A tyrosine on an exposed β-strand, offering both an aromatic ring and a stretch of backbone, marks this site on a tail protein from a viral metagenome.

The target sequence, possibly a single domain of that protein: MAVTKLAGQGRQNGYNTCVIADEGTTSAAVDTEGYGITGLLIPTIDTANLTFTVSNLSDGTFYTVKDMDGSTFTITAGTGAFAVGSDDLSPLFGYRFIKVVSSATQSTAAVTFTFTLKG

The starting design, a 91-residue minibinder: SNSVEVNLGDEERELSMEEFMELMNRVMSAVFRELKRRGFDAEDLIVKRVEFDDHGRVTRKLSDRASGRTITVTVTLDEEGRVVEVEVTIN

In silico complex, binder last:
Amino acid sequence: MAVTKLAGQGRQNGYNTCVIADEGTTSAAVDTEGYGITGLLIPTIDTANLTFTVSNLSDGTFYTVKDMDGSTFTITAGTGAFAVGSDDLSPLFGYRFIKVVSSATQSTAAVTFTFTLKG
Amino acid sequence: SNSVEVNLGDEERELSMEEFMELMNRVMSAVFRELKRRGFDAEDLIVKRVEFDDHGRVTRKLSDRASGRTITVTVTLDEEGRVVEVEVTIN
Repeated sequence: MAVTKLAGQGRQNGYNTCVIADEGTTSAAVDTEGYGITGLLIPTIDTANLTFTVSNLSDGTFYTVKDMDGSTFTITAGTGAFAVGSDDLSPLFGYRFIKVVSSATQSTAAVTFTFTLKG
Repeated sequence: SNSVEVNLGDEERELSMEEFMELMNRVMSAVFRELKRRGFDAEDLIVKRVEFDDHGRVTRKLSDRASGRTITVTVTLDEEGRVVEVEVTIN
């Protein structure tokens, strides 16, 4: 959803993106700016397990996100772009800053992940 | 719906989700290439929401945690969705 049209009294939807650079494993941080996450668009990547680190401080320590059973919250990705809905992204809710971490070096090209946001 | 409306140049276009993801990748590649050329480390960057205007401009606001500087990058897209200008302001 583009942000070129104003919502009246309601919250605006938006997008934020972060990048794992070519030859990298760890993205720039997304600043959610207090918006809620409703989805994550994952492109084709060099096959890897994607994990996430989070912080509420821009210059603070980022911590690995765990799911309810204490296992690291993980999304496997490779050939074929896909979307992950909010029901599956609940471990990320409530954090201001988010990084995406790939278990494999992304050597083919830089990869861009898009968070869909609801304000 | 499964589509996103954005302006490419002065024309409003309806993009499929796949087309939108490809557009975002072109924009972000241009942004990070330019910032790398200027000496910023991608892993130190914090990126805020994307903003689109009615003239094909896509604005990315970033901060660099290493220097504390704020960066605004405006990427201009033509009607074919190609990047034709990248403008950087650093505070």

All structures and outcomes here come from computation, not from measured binding.

At the start, the binder's third strand forms backbone hydrogen bonds through Leu45, Val47 and Val50 with target Ala29, Asp31 and Tyr15. Binder Lys48 and Arg49 add salt bridges to target Asp31 and Glu33. Alongside, the binder's first helix lays mostly hydrophobic side chains across the target's strands. Each design is made from, and compared with, the incumbent, the best design so far.

## Design 1

K48Y+F52L+D53H is predicted to be strongly deleterious, and the binder can no longer be placed reliably. Tyrosine cannot reproduce the salt bridge from binder Lys48 to target Asp31. That loss is the likeliest cause, since binder Phe52 only grazes the target and Asp53 has no lasting contact.

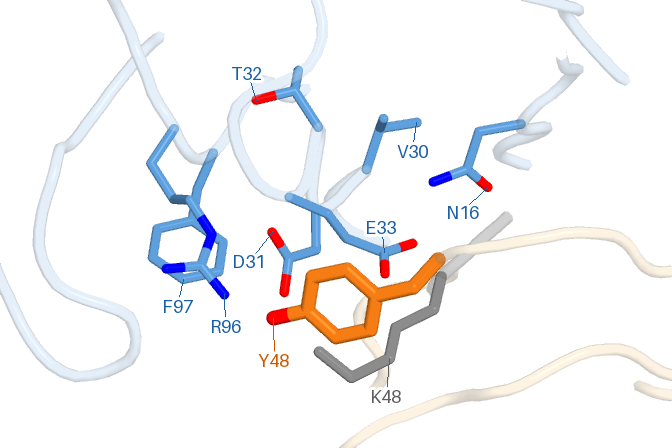
K48Y, laid onto the earlier pose near target Asp31, Glu33 and Arg96, with the old side chain gray, the new one orange and target residues blue. Here and below, any dashes link polar atoms that lie close in one sampled model; the text goes by what most predictions agree on, which may be fewer bonds.

## Design 2

With E12V+K48Q+R49A, the design is predicted to bind far worse and has no dependable pose. Binder Glu12 makes no steady contact, but the other changes remove the positive charges facing target Asp31 and Glu33, plausibly leaving this acidic patch without partners.

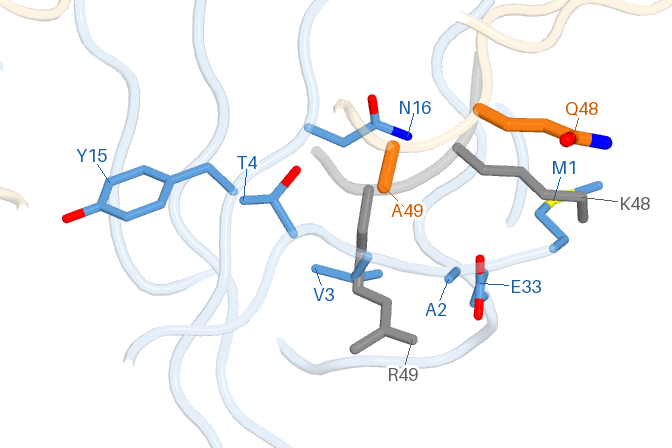
R49A and K48Q, with target Tyr15, Asn16 and Glu33.

## Design 3

V4L+R60F is also predicted to be highly deleterious, leaving the binding mode uncertain. In the incumbent, binder Val4 rests against target Tyr15, and binder Arg60 hydrogen-bonds to target Asn16 and Thr17. Leucine may crowd the tyrosine, or phenylalanine may fit poorly beside the polar pair.

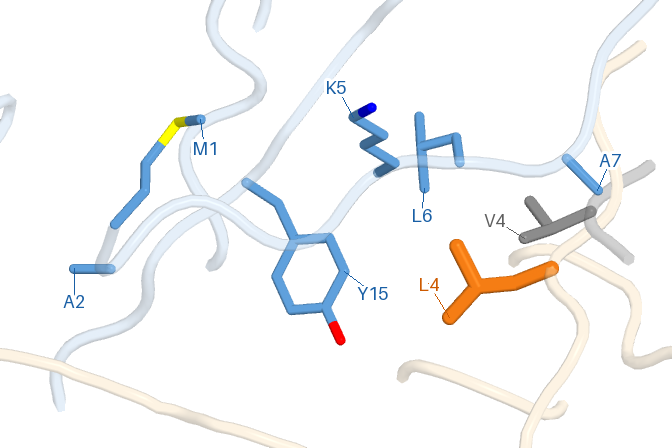
V4L, with target Tyr15, Lys5 and Leu6.

## Design 4

Much worse binding is predicted for L45V+I46L+R49Q, with no settled geometry. Binder Leu45 pairs with the backbone of target Ala29, while binder Ile46 lies against target Ala29, Asp31, Ser58 and Phe97. Altered branching could disturb this fit, and glutamine lacks the charge with which Arg49 meets target Glu33.

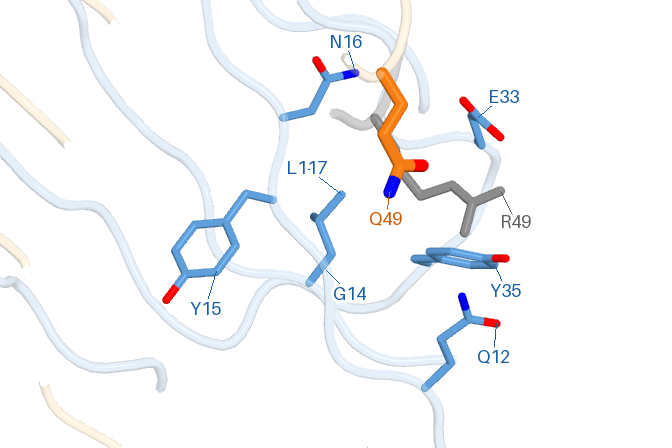
R49Q, with target Glu33, Tyr35 and Leu117.

## Design 5

F20W+D53E is predicted to bind worse. Where binder Phe20 touches target Tyr15, the larger tryptophan also reaches target Thr4, Leu6 and Thr114; the new Glu53 merely brushes the target. Although binder Asn25 gains a hydrogen bond, binder Val4 loses target Tyr15, and binder Met24 and Met28 lose target Thr17. The bulkier ring may win its contacts at the expense of the surrounding fit.

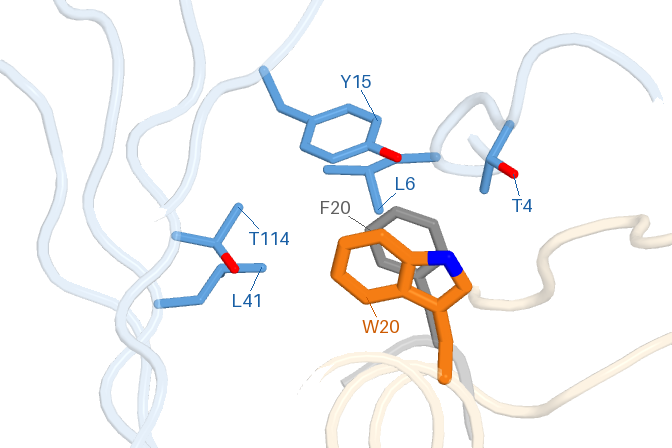
F20W, with target Thr4, Leu6, Tyr15 and Thr114.

## Design 6

The pair M17V+K48R is predicted to be severely deleterious, and no trustworthy complex emerges. Valine may be too short to reach target Leu41 as binder Met17 does, and it suits a helix less well. Arginine keeps the charge of binder Lys48, but its larger head may sit badly near target Arg96.

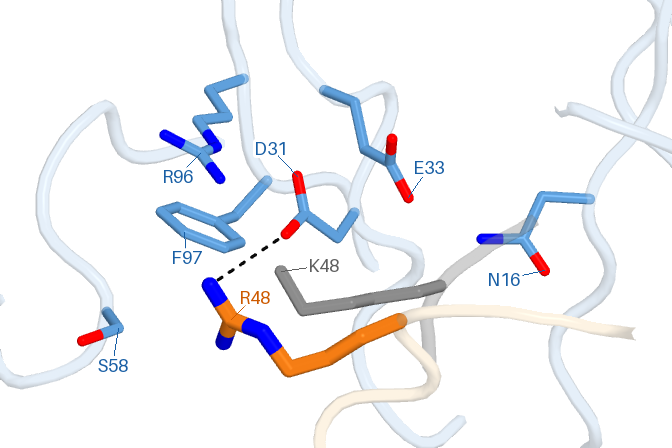
K48R, with target Asp31, Glu33 and Arg96.

## Design 7

F20Y+V47W+R49K is predicted to bind far worse, with no reliable placement. Binder Val47 pairs with the backbone of target Ala29 and Asp31, so a bulky tryptophan could force the strands apart. The accompanying changes, facing target Tyr15 and Glu33, are chemically milder but may contribute.

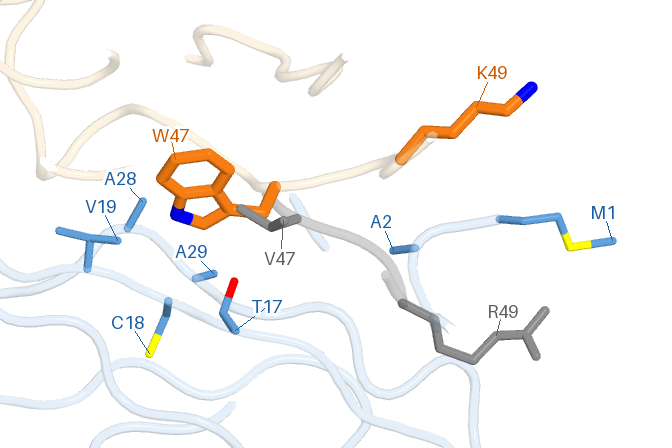
V47W and R49K, with target Thr17, Val19 and Ala29.

## Design 8

For M28F+K48Y+R65E, the predicted effect is strongly deleterious and the pose is unresolved. A rigid ring replaces flexible binder Met28, which fits against target Thr17, Val19 and Thr112. The salt bridge to target Asp31 is again forfeited, and the charge of binder Arg65 is reversed. Any of these could matter.

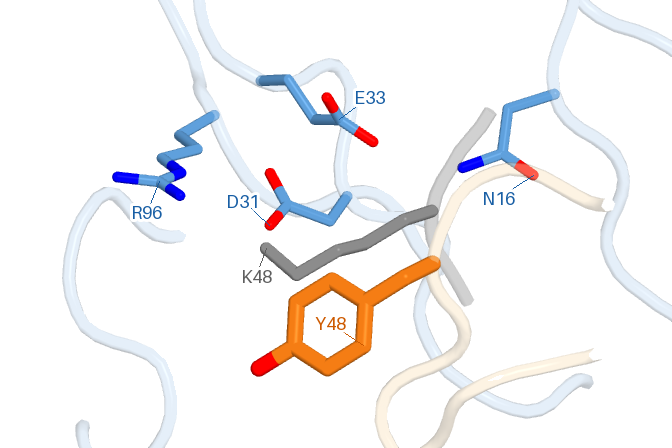
K48Y, with target Asn16, Asp31, Glu33 and Arg96.

## Design 9

The V4P+L45K design is predicted to bind much worse and finds no clear orientation. Proline removes a backbone hydrogen-bond donor from the binder's first strand, possibly distorting it beside target Tyr15. Binder Leu45 meets target Ala29 through its backbone, so that contact alone does not explain any harm from lysine.

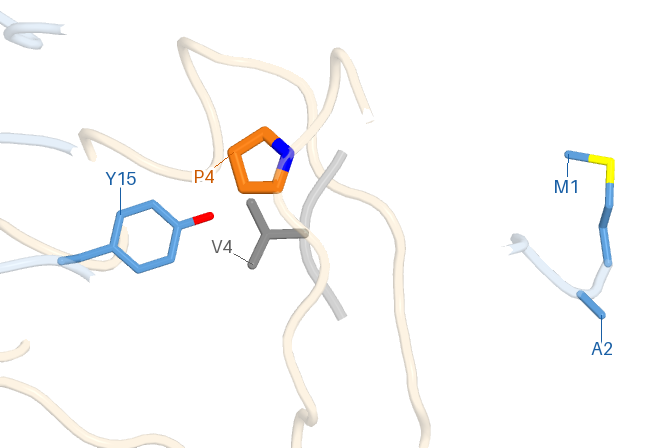
V4P, with target Met1, Ala2 and Tyr15.

## Design 10

E5P+R65I is predicted to be very deleterious, again without a credible pose. Binder Glu5 scarcely reaches target Lys5, so proline there may act by disrupting the binder's own strand. Isoleucine, meanwhile, cannot supply the side-chain hydrogen bond from binder Arg65 to the backbone of target Gly60.

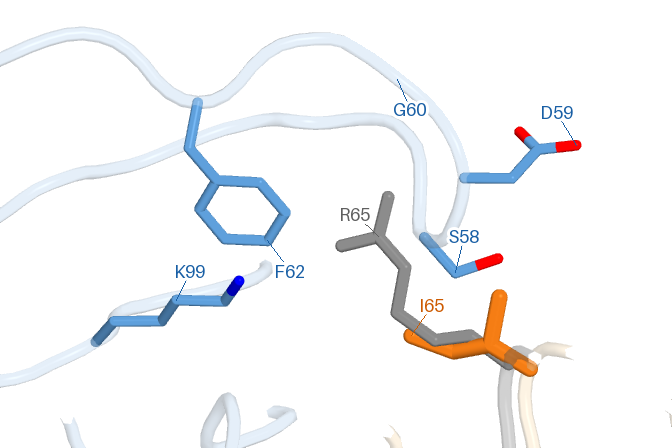
R65I, with target Ser58, Asp59, Gly60 and Lys99.

## Design 11

Predicted binding is far worse with F32Y+V47W+R60L, and the complex is poorly defined. Tryptophan again occupies the paired strand, adding to the suspicion that it is too large there. Binder Phe32 also gains a hydroxyl near nonpolar target Val19 and Ala28, and the hydrogen-bonding side chain of binder Arg60 is removed.

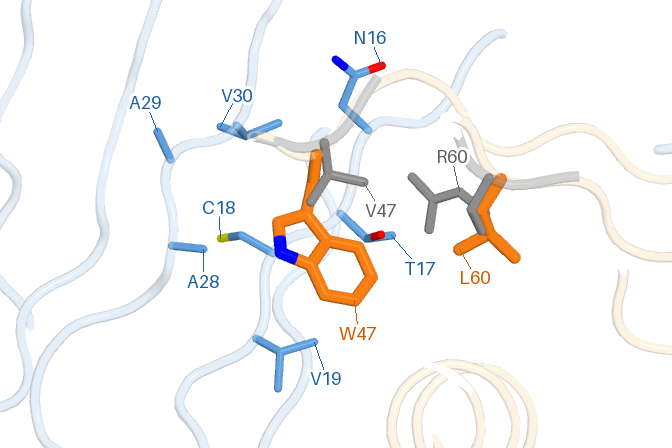
V47W and R60L, with target Asn16, Thr17, Val19 and Ala29.

## Design 12

N25Q+V27I is predicted to be beneficial, and this design replaces the starting one as the incumbent. Binder Asn25 touches and hydrogen-bonds to target Thr112. Glutamine, one methylene longer, keeps a hydrogen bond there and also reaches the backbone of target Ala110 and Thr112, while binder Arg49 loses contact with target Leu117.

Longer polar reach is a reasonable explanation, since exposed backbone groups make good partners for an amide. Binder position 27 has no steady contact before or after, although an indirect contribution from isoleucine cannot be excluded.

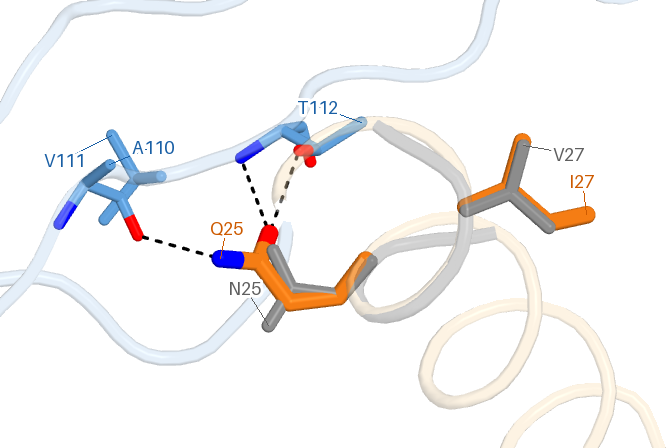
N25Q and V27I, with target Ala110, Val111 and Thr112.

## Design 13

Adding K36A+V50I+R60N gives a design that is predicted to bind better, and all three changes pass into the incumbent. The pose shifts. Binder Val50 had engaged target Tyr15, including its backbone, whereas Ile50 lies against target Asn16 and Thr17. These are the former partners of binder Arg60, whose shorter replacement makes no lasting contact. Binder position 36 has none in either form.

Binder Gln25 now leans on target Pro43 and Thr112 but gives up its bond to target Ala110. Binder Lys48 nestles against target Asp31, while binder Met21 and Met24 lose target Ile42 and Thr17, respectively. The Arg60 hydrogen bonds thus appear dispensable, at least when isoleucine covers the same surface, though no single change can be credited.

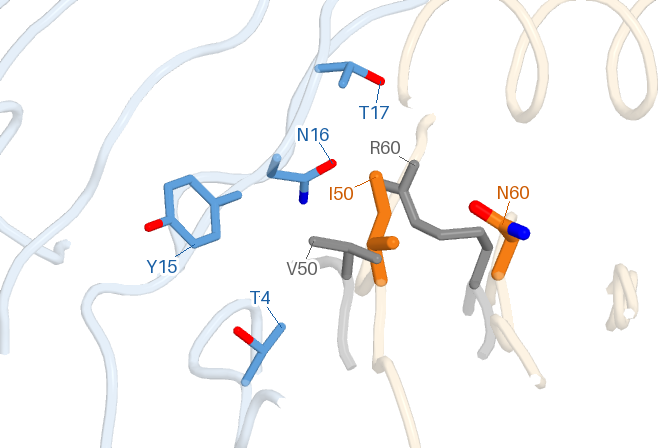
V50I and R60N, with target Tyr15, Asn16 and Thr17.

## Design 14

K48F+I50M+D53N is predicted to be strongly deleterious, and the binder loses its defined position. Phenylalanine cannot form the salt bridge to target Asp31, and flexible methionine may cover target Asn16 and Thr17 less snugly than isoleucine. Binder Asp53 has no steady contact to lose.

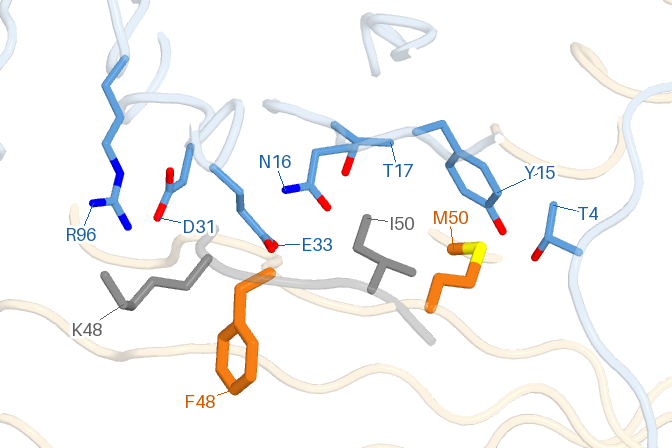
K48F and I50M, with target Asn16, Thr17 and Asp31.

## Design 15

R49Y+F52K is predicted to bind far worse. In the incumbent, binder Arg49 lies against target Met1 and Ala2; tyrosine instead only skims target Asn16 and Glu33. Binder Lys52 lacks the faint contact of Phe52 with target Lys5 and Leu6, and binder Ile50 loses target Asn16. Binder Phe20 and Met21 gain contacts with target Leu41 and Ile42, apparently too little to offset a loosened strand end.

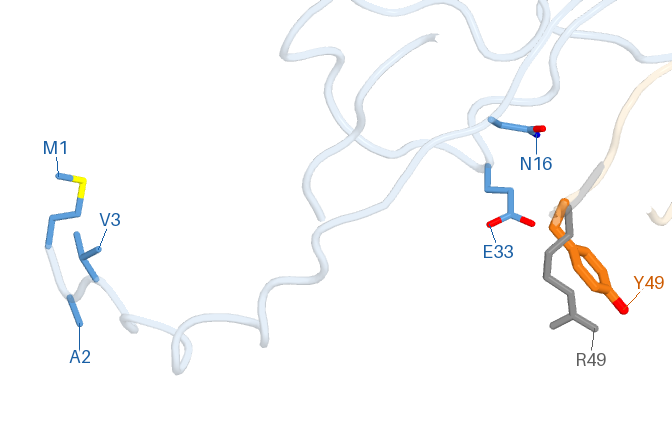
R49Y, with target Met1, Ala2, Asn16 and Glu33.

## Design 16

A large deleterious effect is predicted for R49A+I50R, which yields no convincing pose. Alanine removes most of the side chain that meets target Met1 and Ala2, while arginine puts a long, charged group where isoleucine fits against target Asn16 and Thr17. Net charge is unchanged, suggesting that side-chain placement and shape matter here.

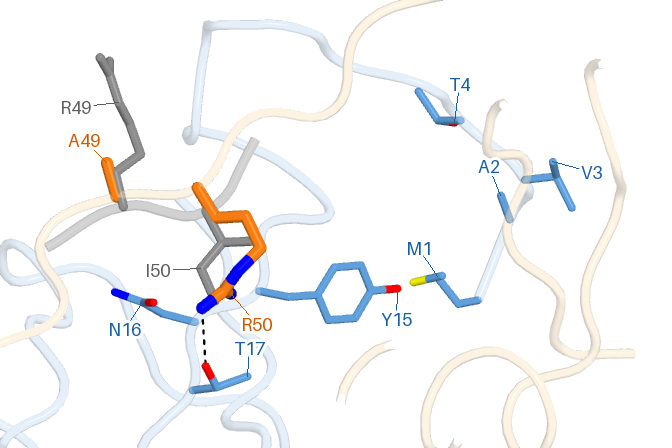
I50R and R49A, with target Met1, Ala2, Asn16 and Thr17.

## What the predictions favor

Design 13 is the best overall. It carries N25Q+V27I+K36A+V50I+R60N, has a confidently modelled interface, and is predicted to bind far better than the start.

Its sequence: SNSVEVNLGDEERELSMEEFMELMQRIMSAVFRELARRGFDAEDLIVKRIEFDDHGRVTNKLSDRASGRTITVTVTLDEEGRVVEVEVTIN

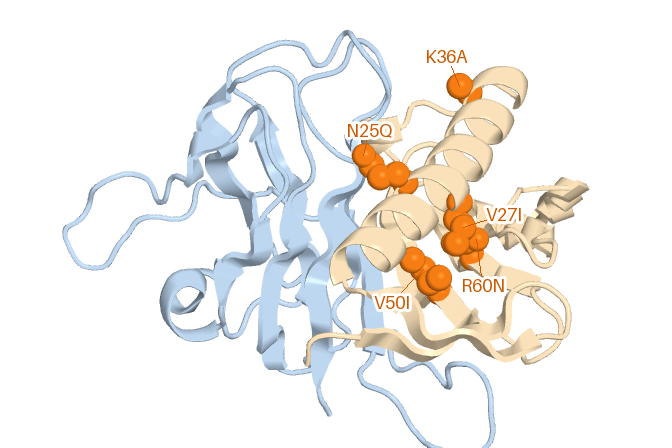
The final complex, with the target pale blue, the binder pale orange and side chains that differ from the start as orange spheres.

The predictions favor a binder strand that pairs with target Ala29 and Asp31 through positions 45 and 47, with aliphatic side chains at 45 to 47. Along that strand they favor lysine at 48 for target Asp31, arginine at 49, and isoleucine at 50 over target Asn16 and Thr17, accompanied by a short polar residue at binder position 60.

On the binder helix, the favored design keeps Met17, Phe20, Met21, Met28 and Phe32 against a surface that includes target Tyr15, Val19 and Leu41. Among them, Gln25 provides an amide long enough to reach the backbone of target Thr112.

The predictions disfavor replacing binder Lys48 or Arg49, even with the other of the two amino acids, or removing Arg65. They also weigh against tryptophan at 20 or 47 and proline in the first strand. Because every design combines changes, each of these preferences remains an inference.